Student: A tryptophan sits on a strand at this site, among other aromatic side chains and next to loops carrying aspartates. It belongs to a minor tail protein from an unclassified Bendigovirus, possibly just one domain.

The target sequence is: MTTTIRDAHAIRTALMNAYKPEINALKEALSARQAEGTEWTVTLELVAHGPAHSGVWDSHIQAKADNGEYIWFGNTMDGDLATSASDETGWIAAWYADDGECQLFTDPGSAYDTITKALDALV

The starting nanobody is: QVQLVESGGGLVQSGDSLRLSCTASGRGFDKYILGWYRQAPGKRRELVADIKSGGSTKYADSVKGRFTISRDNTKDTVYLQMNSLKPEDTAVYYCNAFSPELQRFYWGKGTQVTVSS

Predicted structure:
């Protein structure tokens, strides 16, 4: 990877700051479900898109359960996080089992106006 | 990178049939969840049908019994057979692919279907 660790860290920090309200809302919605023994960790995830030296990153907000299942969230038609208002199309989510198989995803044509509504659509 | 190219749209009469095709470029087609969406003017883009890598299908209620989605992994192609077409089926139809490994949706540019009474 030709992108430095500092570059990736700066991008993650900027996105975490931009999406702090959504991350916090998701944490609150998931904490109400922990009474049945499932713990969720919410992170901002970056995945290199294209050649490693390109500096292009896909991004998701991800909730990972202690049993290995996870859900990612994005708010563009492609499923990543928008970096400008013109790219926002509403929230979508995809749920994965602990073996990495996608079990369910929200219809990208029916995207939701909040991240927690996208979460609720998977239940 | 995946590119999707739709074909088969056109102008037809009520009651006619059309078959849409969508060919994907790139690797991993057999693992994609593939779908057809449609958008009429002034309306939201809606799911018409999807098909999972294992072959299970889902349809919008408005098209059940009339439309059939299928895939051919040897040709990297997904199809939508549309029978008994109605004027309310008029829309731009978009091919969609979801890559579970890349965690990303891909969209075609769409093909117009117009059904006259």
């Amino acid at each position: 990877m030709t992108t430095t660790i500092r570059d990736a860290h700066a991008i993650r920090t900027a996105l975490m700051n931009a999406y702090k309200p959504e991350i916090n809302a998701l944490k609150e919605a998931l904490s109400a479900r922990q009474a049945e023994g499932t713990e969720w960790t919410v992170t901002l995830e970056l995945v290199a898109h294209g050649p490693a030296h390109s500096g292009v990153w896909d991004s998701h907000i991800q909730a990972k359960a202690d049993n290995g299942e996870y859900i990612w969230f994005g708010n563009t038609m492609d499923g990543d996080l928008a970096t400008s208002a013109s790219d926002e199309t509403g929230w979508i989510a995809a749920w994965y089992a602990d073996d990495g198989e996608c079990q369910l995803f929200t219809d990208p044509g029916s995207a939701y106006d909040t991240i927690t509504k996208a979460l609720d659509a998977l239940v | 990178q995946v590119q999707l190219v739709e074909s088969g749209g056109g102008l037809v009469q009520s009651g006619d049939s059309l078959r849409l095709s969508c060919t994907a470029s790139g690797r991993g087609f057999d693992k994609y969840i593939l779908g057809w969406y449609r958008q009429a003017p002034g309306k939201r883009r809606e799911l018409v049908a999807d098909i999972k890598s294992g072959g299970s299908t889902k349809y919008a209620d408005s098209v059940k019994g009339r439309f059939t989605i299928s895939r051919d992994n040897t040709k990297d192609t997904v199809y939508l057979q549309m029978n008994s077409l109605k004027p309310e089926d008029t829309a731009v139809y978009y091919c969609n692919a979801f890559s579970p490994e890349l965690q990303r949706f891909y969209w075609g540019k769409g093909t117009q279907v117009t059904v006259s009474s």

Tutor: That tryptophan is the target's W72. Numbering is sequential along each chain, with no antibody scheme, and both chains have an F105. Every structure and binding effect here is computed, not measured. Mutations are made in the binder, on the baseline, meaning the best design so far.

Student: The binder's F105, in CDR3, rests against target W72, D78, I92, F105 and P108, with a backbone hydrogen bond to D78. Before I order F105->E, is it predicted to hurt binding?

Tutor: Yes, badly, and no reliable pose emerges. A carboxylate probably suits neither those nonpolar neighbors nor the negative D78.

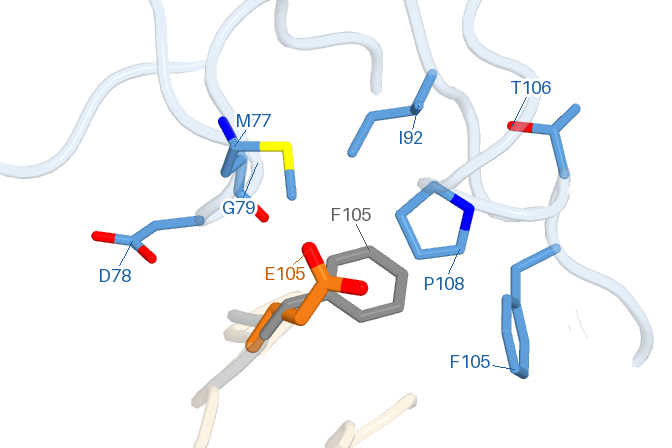
Binder F105->E, overlaid on the earlier pose near target D78, I92 and P108, with the old side chain gray, the new orange and target residues blue. Here and below, any dashes link polar atoms that lie close in one sampled model; a bond that most other predictions lack is treated as absent in the text.

Student: Binder I33, in CDR1, touches the target's F105. Is the I33->L variant worse than the baseline?

Tutor: Yes, it is predicted to be far worse, with no convincing placement. Leucine is just as large but branches farther from the backbone, so shape may be the problem.

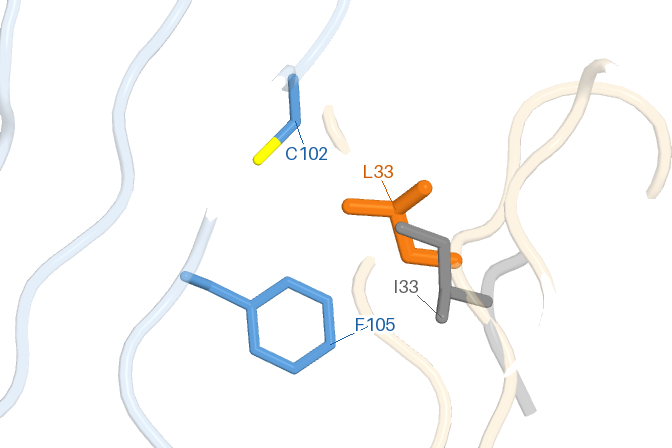
Binder I33->L beside target C102 and F105.

Student: At that same contact, is I33->V better, worse or the same?

Tutor: Better in the prediction, so it joins the baseline. Valine still touches the target's F105. It keeps isoleucine's early branching with less bulk, which may fit more easily.

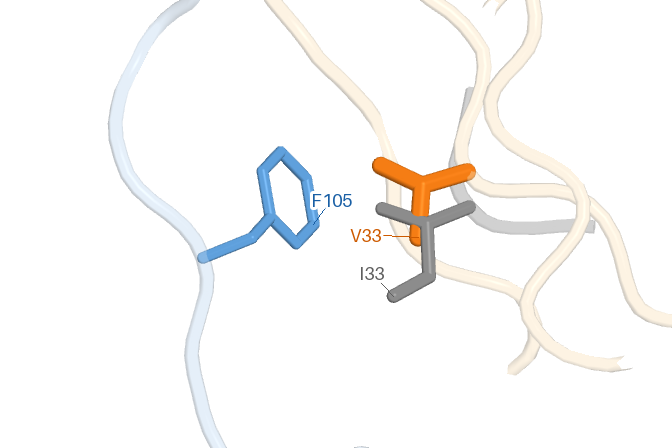
Binder I33->V beside target F105.

Student: In CDR3, P100 hydrogen-bonds through its backbone to target Y96, while R104 lies against target H49 and forms salt bridges with D58, D78 and D80. Would P100->A + R104->T hurt?

Tutor: Yes, predicted binding suffers greatly and the pose becomes uncertain. Losing a positive charge among aspartates is a plausible cause, but losing proline's stiffness could also contribute.

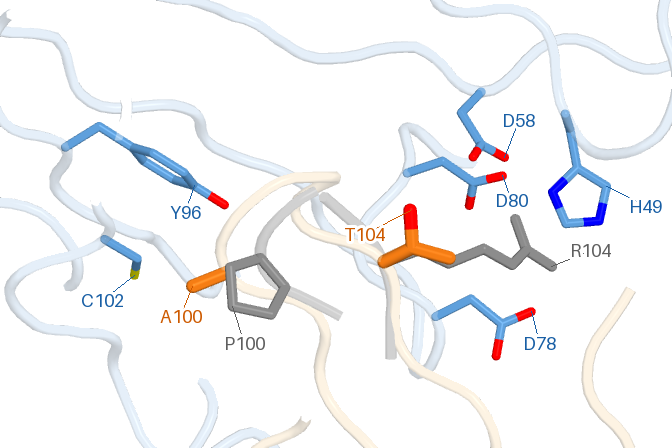
Binder P100->A + R104->T, overlaid on the earlier pose near target D58, D78, D80 and Y96.

Student: F98, also in CDR3, nestles against target W72, C102 and F105. Is F98->E worse than the baseline?

Tutor: Much worse, by prediction, with no dependable pose. Burying a charge in that nonpolar patch is probably costly.

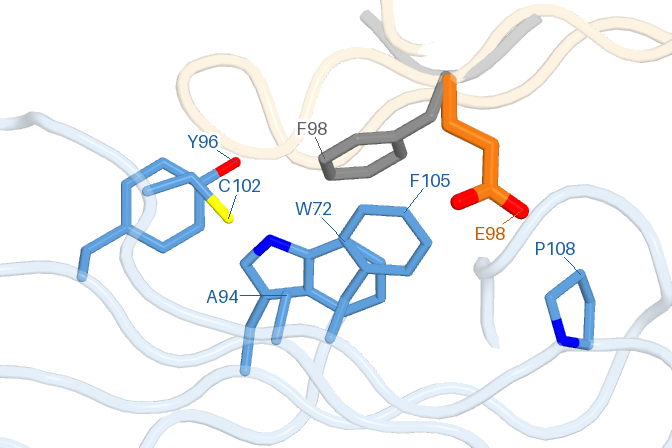
Binder F98->E, overlaid on the earlier pose near target W72, C102 and F105.

Student: Q103, in CDR3, touches target W72 and hydrogen-bonds to Y70 and, through the backbone, H60. How does Q103->M compare?

Tutor: It is predicted to be far better and is carried forward. Methionine keeps the backbone bond and packs against target H60, W72, F73, I92, A93 and A94. That nonpolar fit seems to outweigh losing the Y70 bond. Elsewhere, binder L47 gains target D107, while binder F98 lets go of W72 and C102.

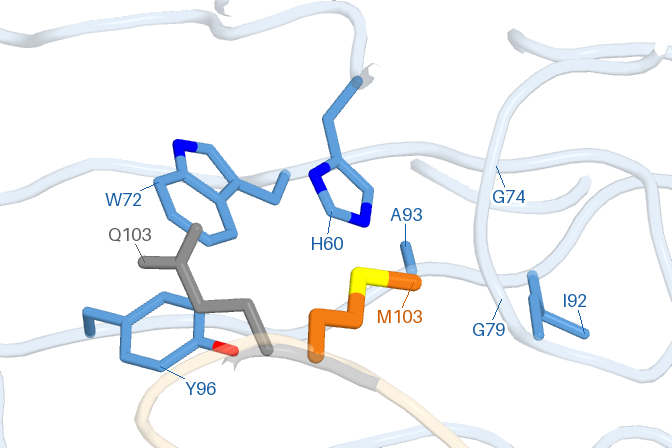
Binder Q103->M among target H60, W72, I92 and A93.

Student: With methionine settled along those target strands, would M103->E hurt?

Tutor: Yes, modelled binding suffers. Glutamate restores the bond to target Y70 and touches W72 and Y96, but gives up F73, I92, A93 and A94. Again, packing appears more valuable than that bond.

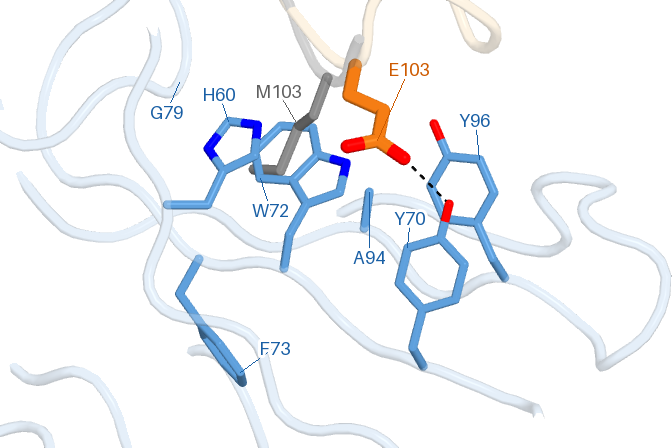
Binder M103->E among target H60, Y70, W72 and Y96.

Student: S53, in CDR2, has no lasting target contact. P100 touches target C102 and has its backbone bond to Y96. Is S53->R + P100->E worse than the baseline?

Tutor: No, it is predicted to be better, and both mutations stay. Binder R53 finds no stable partner and E100 keeps proline's contacts, so the contacts neither explain the gain nor assign the credit.

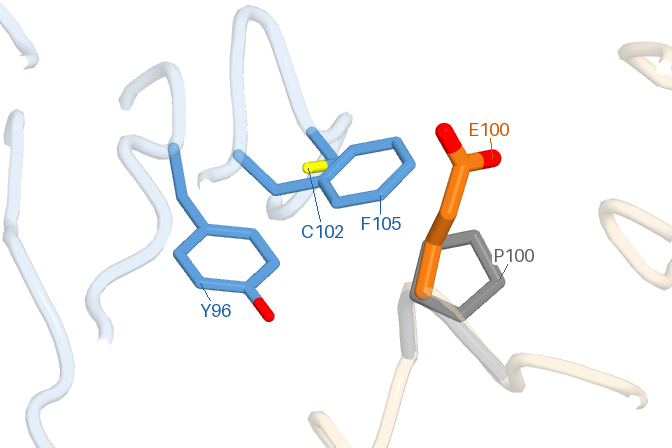
Binder P100->E beside target Y96, C102 and F105.

Student: Binder F98 now leans only on the target's F105. Is F98->L better, worse or the same?

Tutor: Far worse, according to the prediction. Leucine keeps that contact, but binder Y37 and L47 lose target D107, and binder M103 loses A94 while gaining target F105. The aromatic ring may brace its neighbors in a way neither leucine nor glutamate can.

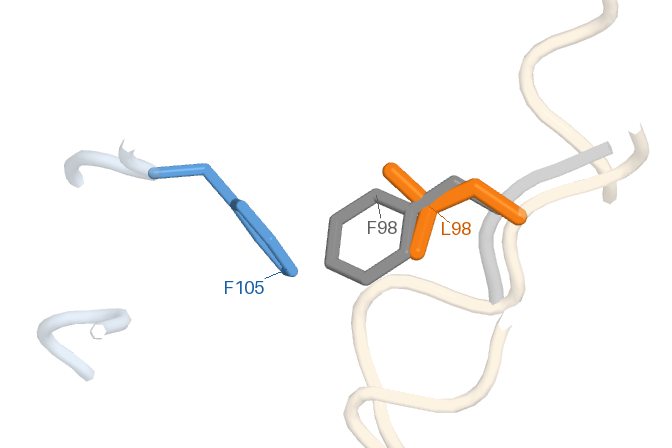
Binder F98->L beside target F105.

Student: The binder's F105 now contacts target D78, G79, I92, F105 and P108. Before I order F105->S, does it hurt?

Tutor: Yes, the predicted loss is large. Serine keeps the backbone bond to target D78 and adds a hydrogen bond to M77's backbone, but touches little else. Binder Y37 loses target D107 and P108, and binder K58 and D50 approach D107, one attracted and one repelled. Like glutamate, serine probably cannot replace the ring's packing.

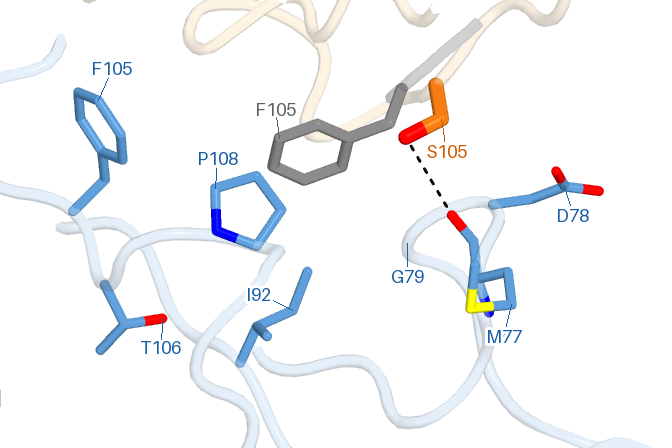
Binder F105->S among target M77, D78, I92 and P108.

Student: Binder E100 contacts target Y96 and C102, while L102, in CDR3, only grazes target V47, H60 and W72. Is E100->W + L102->I worse?

Tutor: Yes, far worse in the model. Tryptophan keeps the old contacts and adds target G100 and E101, while isoleucine packs against V47 and makes a backbone bond to H60. Those additions don't explain the loss, and neither mutation can be singled out.

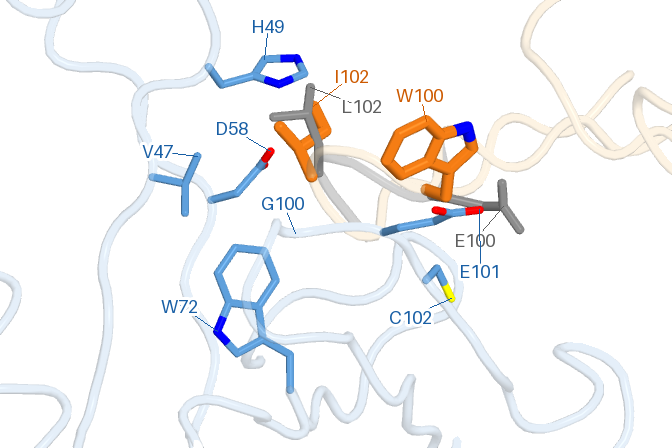
Binder E100->W + L102->I near target V47, G100, E101 and C102.

Student: Binder L102 has those faint contacts, and R104 now pairs with target D58 and rests on D78. Where does L102->P + R104->N land?

Tutor: Far below the baseline in predicted binding, without a trustworthy pose. Asparagine cannot form the salt bridge, and proline may distort the loop. Either could be responsible.

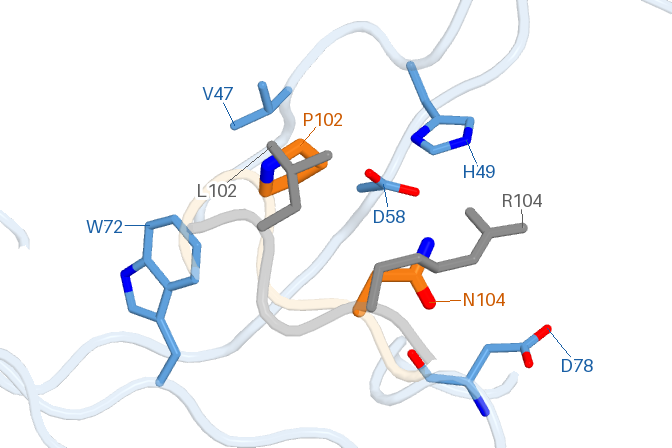
Binder L102->P + R104->N near target V47, D58, W72 and D78.

Student: Binder E100 still meets target Y96 and C102, and L102 skims V47, H60 and W72. Would E100->P + L102->E hurt?

Tutor: Yes, binding is expected to weaken. Proline keeps the same contacts, and glutamate just brushes target H49, H60 and W72. Undoing the earlier mutation or adding a charge near target D58 might matter, but the contacts don't settle it.

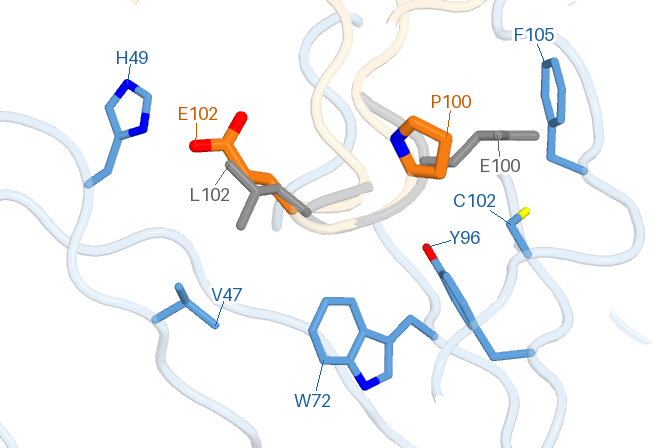
Binder E100->P + L102->E near target H49, W72, Y96 and C102.

Student: Binder M103 spans target H60, W72, F73, I92, A93 and A94. Is M103->L worse than the baseline?

Tutor: Yes, it is predicted to be worse. Leucine keeps the backbone bond and much of the packing but misses target I92 and A93, and the two F105 rings separate. Methionine's unbranched reach seems to matter as well as its nonpolar character.

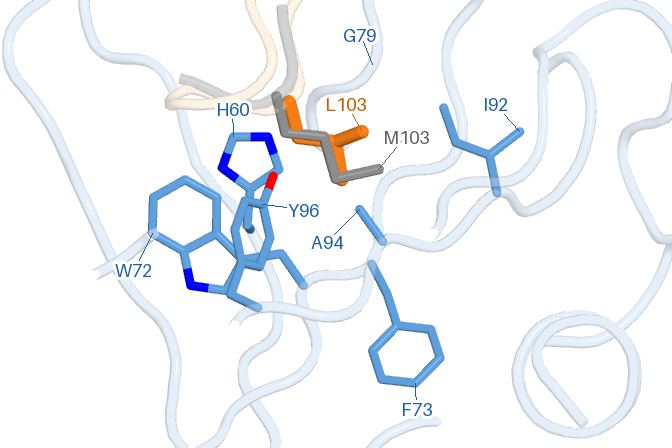
Binder M103->L among target H60, W72, I92 and A94.

Student: D50, in CDR2, hardly reaches the target's F105. Is D50->Y better, worse or the same?

Tutor: About the same in the prediction, so D50 stays. Tyrosine packs against the target's F105, but the binder's F105 loses that contact, so the effects may cancel.

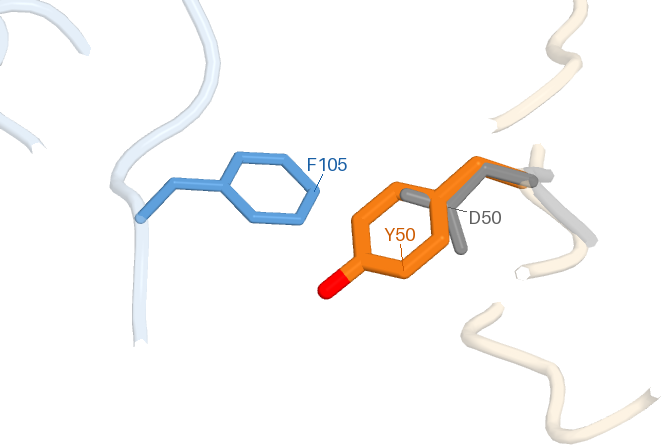
Binder D50->Y beside target F105.

Student: Y106, in CDR3, lies against target H49. Before I order Y106->N, does it hurt?

Tutor: No, it is predicted to be essentially neutral, and the baseline stands. Asparagine makes no persistent contact, suggesting that the H49 contact contributes little.

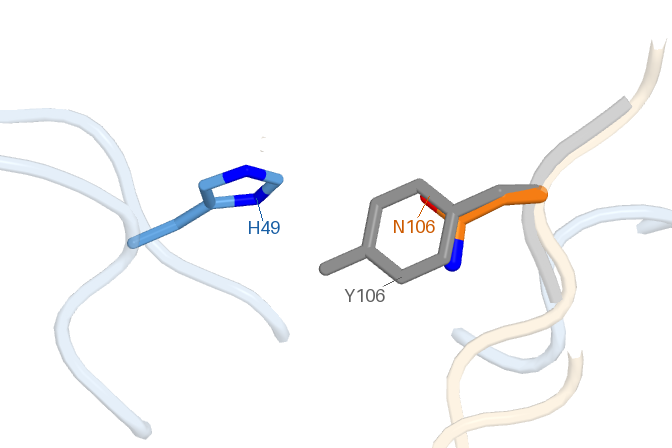
Binder Y106->N beside target H49.

Student: Take binder E100, against target Y96 and C102, and L102, loosely beside V47, H60 and W72. Is E100->L + L102->M worse?

Tutor: Yes, much worse by prediction, and no clear pose remains. Removing the glutamate's charge or altering the loop's shape could be involved, but there are no contacts to interpret.

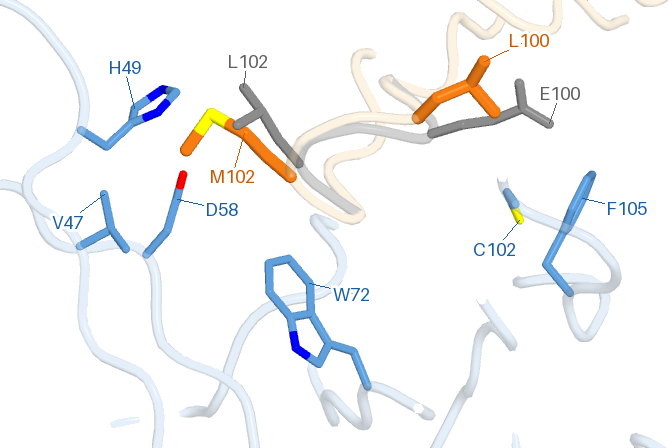
Binder E100->L + L102->M near target V47, W72, C102 and F105.

Student: From those same light contacts, is L102->Y alone better, worse or the same?

Tutor: The same, roughly, in predicted binding, so leucine stays. Tyrosine packs against target V47 without evident benefit, suggesting that this position has room but little to gain there.

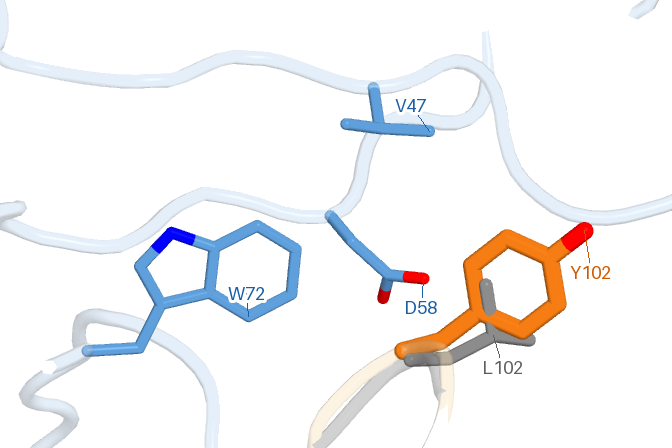
Binder L102->Y near target V47, D58 and W72.

Student: Which design comes out best, and what does this target want?

Tutor: The best carries I33->V + S53->R + P100->E + Q103->M. It is predicted to bind far better than the start, with a confidently modelled interface.

Its sequence is: QVQLVESGGGLVQSGDSLRLSCTASGRGFDKYVLGWYRQAPGKRRELVADIKRGGSTKYADSVKGRFTISRDNTKDTVYLQMNSLKPEDTAVYYCNAFSEELMRFYWGKGTQVTVSS

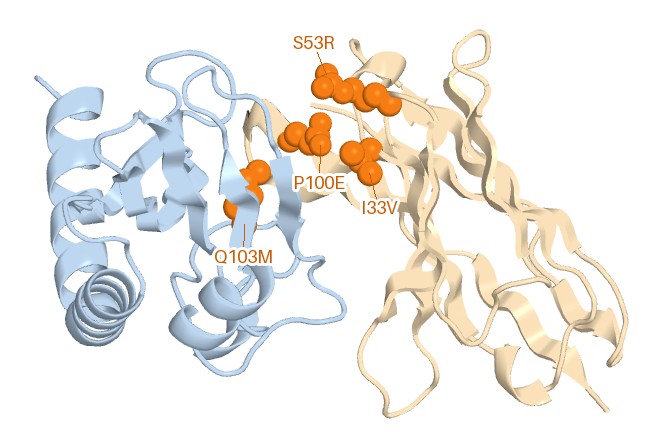
The final complex, with the target pale blue, the binder pale orange and side chains that differ from the start as orange spheres.

The predictions favor a nonpolar core built on CDR3. That means a long, unbranched methionine at binder 103 against the target's W72 and I92 strands, and phenylalanines at binder 98 and 105 beside the target's F105, with a compact valine at binder 33. Backbone bonds to target H60, D78 and Y96 hold the loop, while framework Y37, R45, L47 and W107 cover target M77, D107 and P108.

They also favor keeping binder R104 near target D58, and binder E100, though neither is changed alone. Binder positions 50, 102 and 106 each tolerate the single mutation tried. What they disfavor is glutamate or leucine at binder 98 or 103, glutamate or serine at 105, leucine at 33, and trading snug nonpolar packing for an extra hydrogen bond.